The surface covered by the starting nanobody was an aromatic patch on the target's β-strands, bordered by a helix and loops rich in acidic side chains. The target was a YopX protein domain-containing protein from Maribacter sp. All structures were predicted, and every gain or loss in binding was a model's assessment of them, with nothing measured.

Target sequence: MKSQELRIGNWVDFEYGETERTYGFETQIEDAEDLVQIEHGNMKCRAIPLTKEWLEKFGFVKKTHSYTKDRISIKEQRKGYYFYHTGMEIKYVHQVQNLYYALTNEELTLKDETVIKD

Starting nanobody: QVQLQESGGGLVQAGSSLRLACAATGSITKVKLWGWYRQAPGKQRGMVAIIYNPVLTTYADSVKGRFTISRDNAKNTVYLQMNSLKPEDTATYYCHAIVKERSSNGRTFGAYWGQGTQVTVSS

Structure prediction before any mutation:
């Protein structure tokens, strides 16, 4: 995955290792240095597949055949998610974040993030 | 290299409280995630609590409402406040951290474990 696809605040699955194993760790890109290190290959990451659980965490509300937030509708068809207006497939969490930002000029945040403790 | 140092374990009676602490030292840019795990004899190591940032925490069902995880970023330290302790909480408690660390290549992520601290809760 190239840094050009990514923005600060995007959720990605970063690689880390313990002894002889490589594991994943889902977290947000925090700053420009993270993007530099991703581009240089020092911080390796993978895209996070979009799921209904992720859409719900972002505050999308389930409708009959779609998930909707702030006039943005994402259809659930077979095993994929599609932007209502264009039919473009949305495969990854960061793509939803970037679509939402492009259409609303606001960042997509986790639901109830301000409710979780100290 | 990063090291994790645990403290605060001990032997207490049921209903008592304990506070565990774990400090990280070394070539650290930022601790991204802290966790507390525990392992009782004959059981696998299990998650107790995880804190990503002050607003995003996760607890095992068995400790919800009794245990509180918190962090002090200035001290690179995580805490576990354990209230209303039960004999079932008896275990070795391990600190875990995923760290954004400095390396010869700039930055990278590493995962680290403490050596464990014993918590024993008697009836």

Residues were numbered sequentially along each chain, without an antibody numbering scheme. At the start, the binder's L33, Y52, I98 and F109 covered the target's F14, Y16 and F25, while its K30, K32, K100 and R107 paired with the acidic group of E30, D31 and D34. Each mutant carried one swap and was compared with the parent sequence, the best design up to that point.

## F109L

F109L, in CDR3, gave a predicted loss. The phenylalanine had rested against the target's F14 and M43, but with leucine the complex could not be modelled reliably. No contacts could therefore be compared, and the starting design remained the parent sequence.

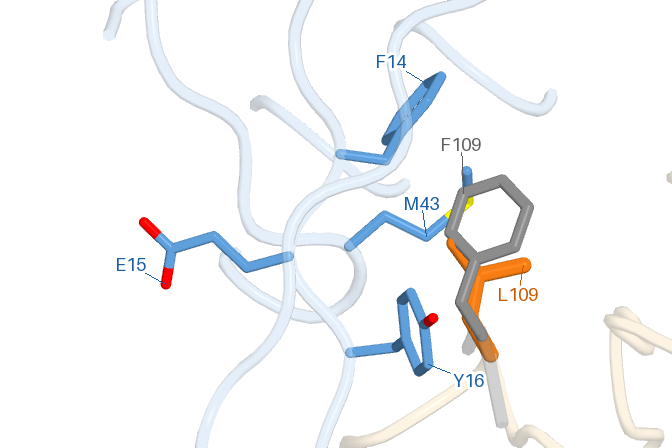
F109L near the target's F14, Y16 and M43, with the old side chain gray, the new one orange and target residues blue. Throughout, dashed lines are the polar contacts of just the one model drawn; a bond that most other predictions lack is treated as absent in the text.

## F109Y

A predicted loss also followed F109Y. Tyrosine retained the ring that had met the target's F14 and M43 and added a hydroxyl, which can be costly to bury among nonpolar groups. The binding geometry was again too uncertain to confirm a cause, and the swap was dropped.

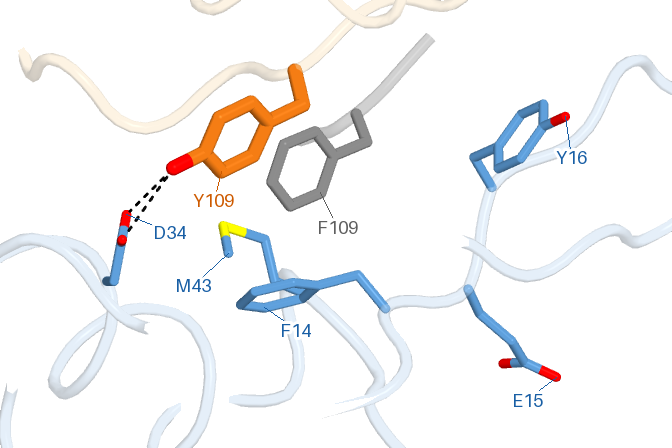
F109Y beside the target's F14, Y16, D34 and M43.

## Y52Q

Y52Q, in CDR2, brought a predicted gain. Tyrosine had lain against the target's F25 and T27 and hydrogen-bonded to T27. Glutamine preserved that bond and the F25 contact, and also bonded to the backbone of E26, suggesting that a slim amide suited this strand better than a ring. The binder's L56 now reached the target's W11 and its F109 reached F25, although R107 lost a backbone bond to Q37. This mutant became the parent sequence.

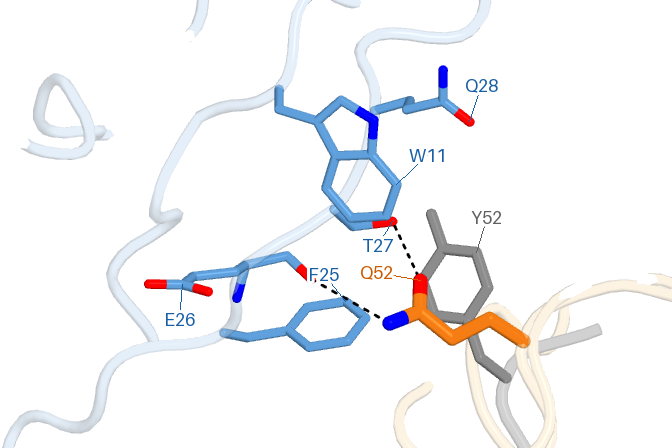
Y52Q with the target's W11, F25, E26, T27 and Q28.

## L56F

Predicted binding was essentially unchanged by L56F. This CDR2 leucine had touched the target's W11 and L110, whereas phenylalanine met only L110. The larger hydrophobic side chain offered no evident advantage, so leucine stayed.

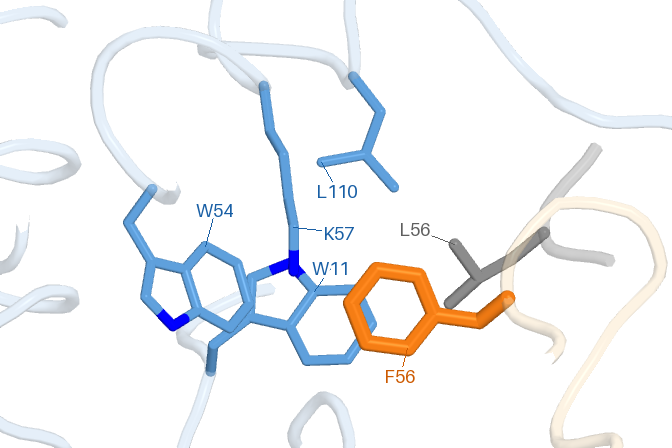
L56F among the target's W11, W54, K57 and L110.

## Y59L

Y59L made no clear difference to the prediction. Neither side chain at this CDR2 position held a consistent contact with the target, which may explain the tolerance, although the binder did settle differently. Tyrosine was retained.

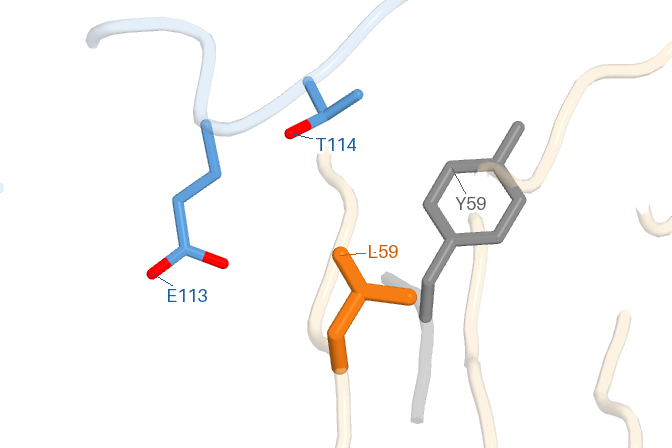
Y59L near the target's E113 and T114.

## K32Y

The CDR1 swap K32Y produced a predicted loss and was discarded. Lysine had stretched across the target's F25 and T27 and formed a salt bridge with E30. Tyrosine still touched F25 and E30 but left T27, and the salt bridge became a hydrogen bond. A neutral donor was probably a poor substitute for positive charge at this acidic border.

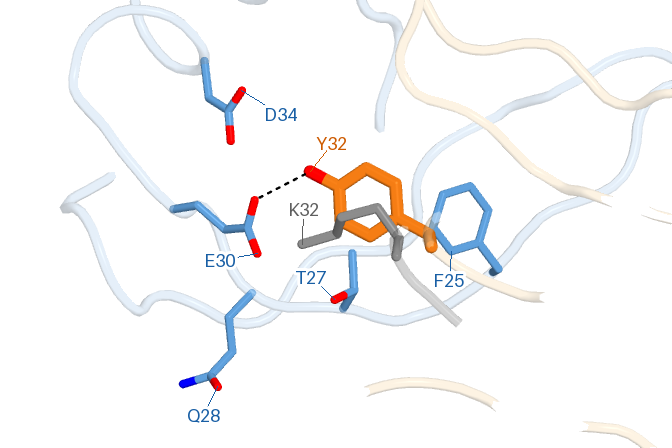
K32Y with the target's F25, T27, E30 and D34.

## I98T

With I98T, in CDR3, the result was a predicted loss. Threonine remained against the target's Y16 and F25, as isoleucine had, and added a hydrogen bond to Y16. However, the binder moved, and while its H96 reached Y16, its K30 and K32 lost some packing and Q52 lost its bond to the target's T27. The new polar contact apparently did not repay the reduced hydrophobic bulk, and isoleucine stayed.

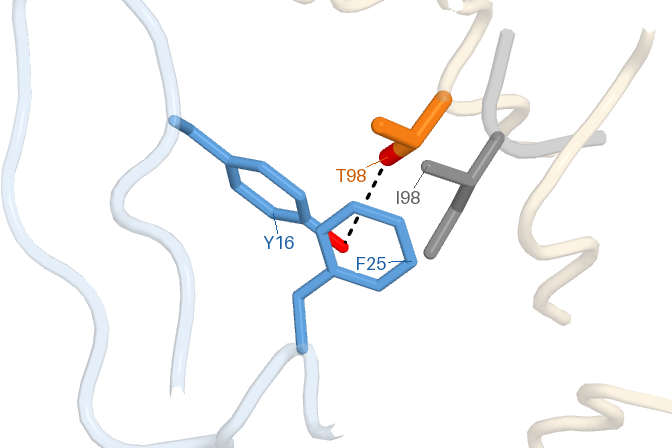
I98T against the target's Y16 and F25.

## F109L with Q52

F109L, now made in the parent sequence carrying Y52Q, gave a large predicted gain. Phenylalanine had contacted the target's F14, Y16, F25 and M43, and leucine held all but Y16. The binder's K32 gave up packing against T27 and E30, reached F14 and formed a salt bridge with D34. Its K30 traded packing against E30 for a salt bridge with D31.

The smaller side chain may have let CDR1 settle more favorably against the acidic border. Since the same swap had been a predicted loss alongside Y52, its value evidently depended on position 52. Y52Q/F109L became the parent sequence.

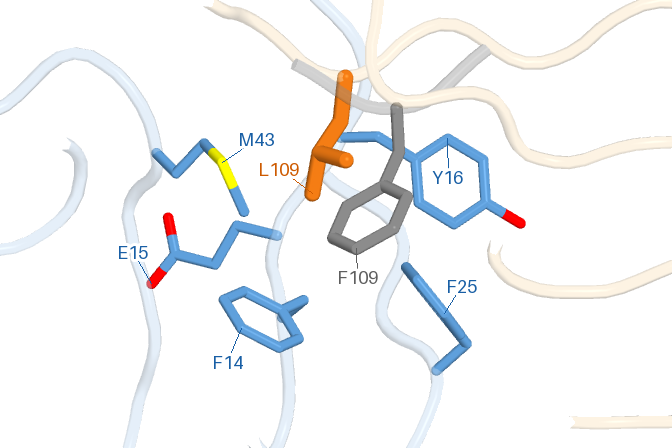
F109L in the Q52 background, with the target's F14, Y16, F25 and M43.

## T108K

T108K caused a large predicted loss and was not kept. The CDR3 threonine had sat against the target's N42, while lysine only grazed N42 and M43. The binder repositioned, undoing the contacts of its K30 with D31 and its K32 with F14 and D34, despite new ones nearby. A compact residue seemed to fit this target loop better than a long, charged one.

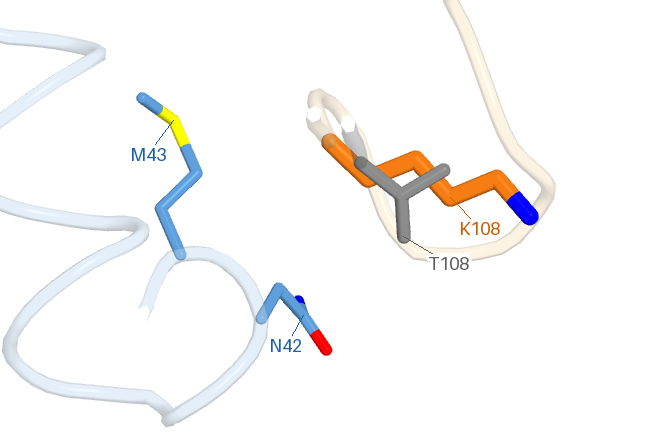
T108K next to the target's N42 and M43.

## G106L

The prediction stayed about level with G106L, in CDR3. Glycine had been at the fringe of the target's Q37 and N42, and leucine merely brushed N42. The binder's K100 lost its salt bridges to D31, E33 and D34, while its K30 gained one to D34 and K32 added packing, changes that may have offset each other. The parent sequence was unchanged.

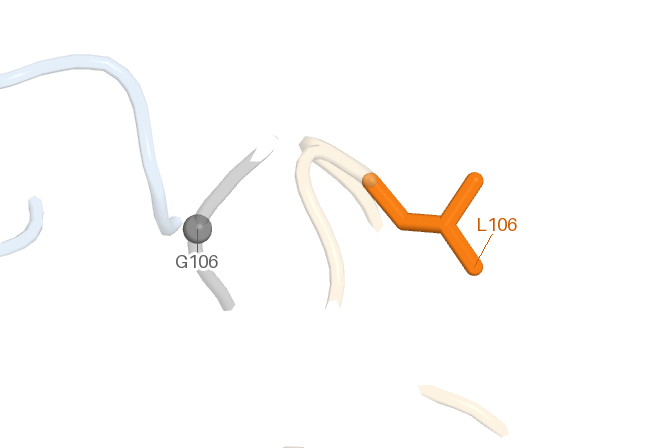
G106L, with the old binder laid onto the new pose and no target residue close enough to draw.

## I98P

A large predicted loss came with I98P. Proline still touched the target's Y16 and F25, but the binder shifted: its K30 lost salt bridges to E30 and D31, and K32 left F14. New contacts from its Q52 and K100 did not compensate. Proline has less reach than isoleucine and constrains the backbone, either of which could have unsettled CDR3. The swap was rejected.

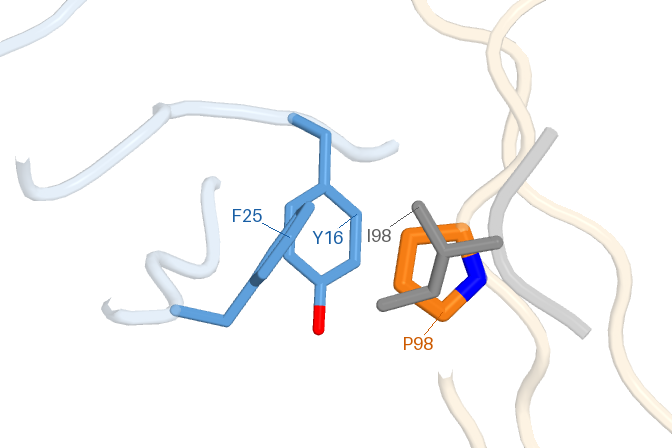
I98P facing the target's Y16 and F25.

## Q52R

Q52R led to a large predicted loss. Arginine kept the hydrogen bond to the target's E26 backbone but lacked glutamine's bond to T27. Contacts with the target's C-terminal stretch also disappeared, between the binder's M47 and I116, and from its L56 and T57 to D112. Like tyrosine, arginine may have been too bulky here, so glutamine remained.

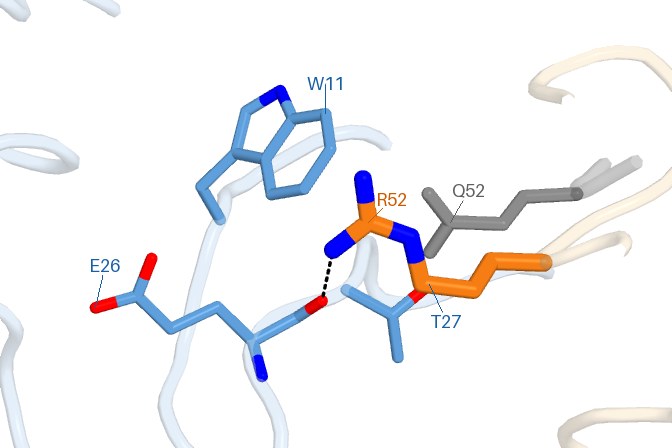
Q52R with the target's W11, E26 and T27.

## I98S

For I98S the predicted loss was large. Serine touched the target's F25 but no longer Y16. The binder's K30 and K32 lost salt bridges to the acidic border, though K32 and R45 found other contacts. Together with threonine and proline, this suggested that position 98 needed a substantial nonpolar side chain against the aromatic rings. Isoleucine was again retained.

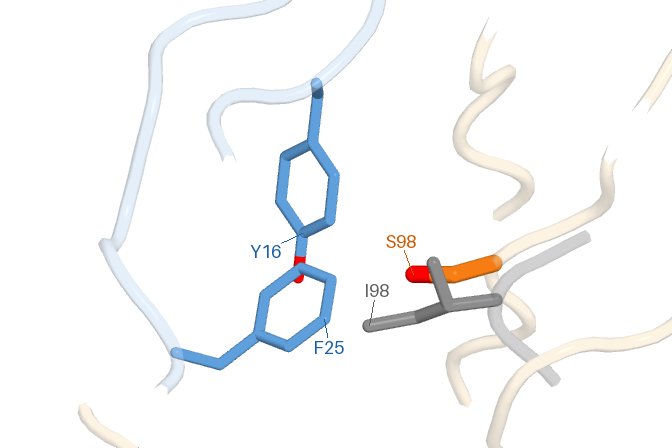
I98S beside the target's Y16 and F25.

## T57L

T57L, in CDR2, registered a predicted loss and was set aside. Threonine had paired its backbone with the target's D112 and T114, and its side chain had bonded to the D112 backbone. Leucine instead leaned on K117, and the binder's T58 and D61 lost contacts along the same stretch. Threonine's hydroxyl and its preference for extended backbone probably supported this strand-like pairing.

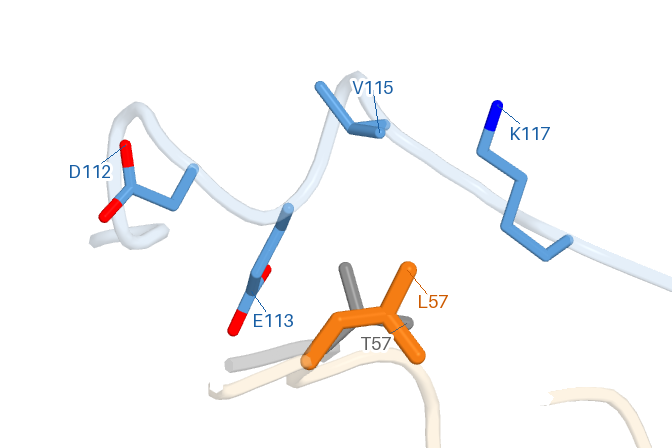
T57L along the target's D112, E113, V115 and K117.

## T58Y

At the neighboring CDR2 position, T58Y yielded a predicted loss. Threonine had nestled against the target's T114 and I116, but tyrosine found no lasting partner, and the binder's L56 and T57 lost their hold on D112. The ring was perhaps too large for such closely paired backbones, and it was not carried forward.

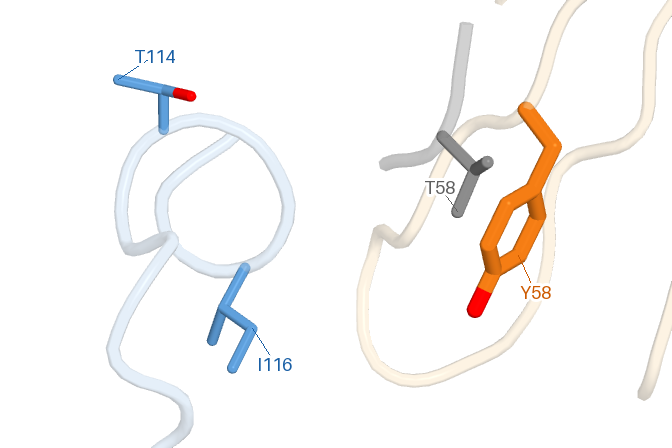
T58Y near the target's T114 and I116.

## K100R

The CDR3 swap K100R delivered a predicted gain. Lysine had formed salt bridges with the target's D31, E33 and D34 and touched M43. Arginine kept the bridges to D31 and D34 and lay against E33 and M43, so its broad, flat charged group may have combined pairing and packing better. The binder's T108 gained a backbone bond with N42, and K32 one to the Q28 backbone, while K30, N105 and R107 lost polar contacts. This mutant became the parent sequence.

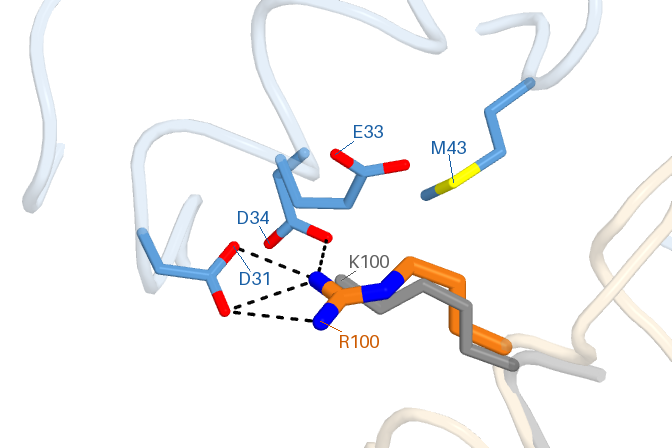
K100R among the target's D31, E33, D34 and M43.

## T58K

T58K resulted in a predicted loss, leaving the parent sequence in place. Lysine did not maintain threonine's contacts with the target's T114 and I116. The binder's M47 also left I116, and its T57 lost its bonds to D112. As with tyrosine, a longer side chain appeared to disrupt the close approach to this strand.

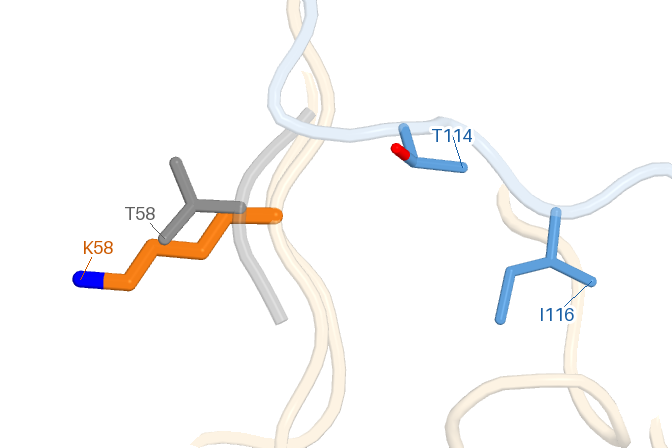
T58K with the target's T114 and I116.

## What the predictions favored

The best design overall was Y52Q/F109L/K100R, a large predicted gain over the start, with a confidently modelled interface.

Final nanobody: QVQLQESGGGLVQAGSSLRLACAATGSITKVKLWGWYRQAPGKQRGMVAIIQNPVLTTYADSVKGRFTISRDNAKNTVYLQMNSLKPEDTATYYCHAIVRERSSNGRTLGAYWGQGTQVTVSS

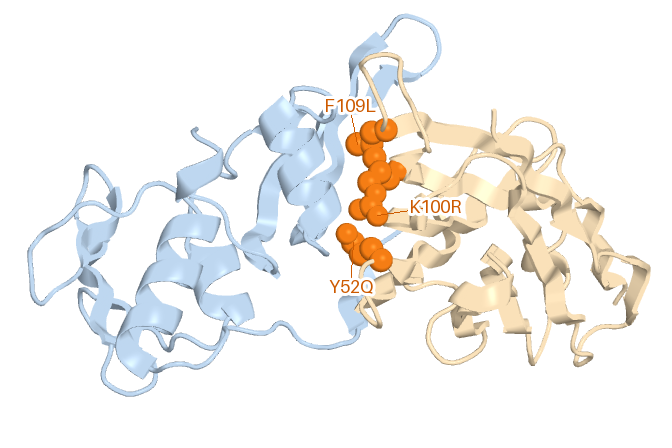
The final complex, with the target pale blue, the binder pale orange and the side chains that differ from the start as orange spheres.

Over the target's F14, Y16, F25 and M43, the predictions favored aliphatic side chains: isoleucine at binder position 98 and leucine at 109, the latter only once glutamine occupied 52. That glutamine supplied hydrogen bonds to the target's E26 backbone and T27. At the acidic border, they favored lysine at 32, paired with the target's E30 and D34, and arginine at 100, paired with D31 and D34.

In the final model, binder residues 57 to 62 also ran along the target's D112 to D118, held largely by backbone hydrogen bonds. Compact threonines were preferred at 57 and 58, as well as at 108 beside the target's N42. The swaps tried at 56, 59 and 106 made little predicted difference.

The predictions argued against shrinking I98 or making it polar, removing the charge at 32, placing bulky residues at 52, and lengthening the side chains at 57, 58 or 108. Extra positive charge at 52, 58 or 108 gave predicted losses despite the acidic surface, so charge appeared useful only where it had a carboxylate to pair with.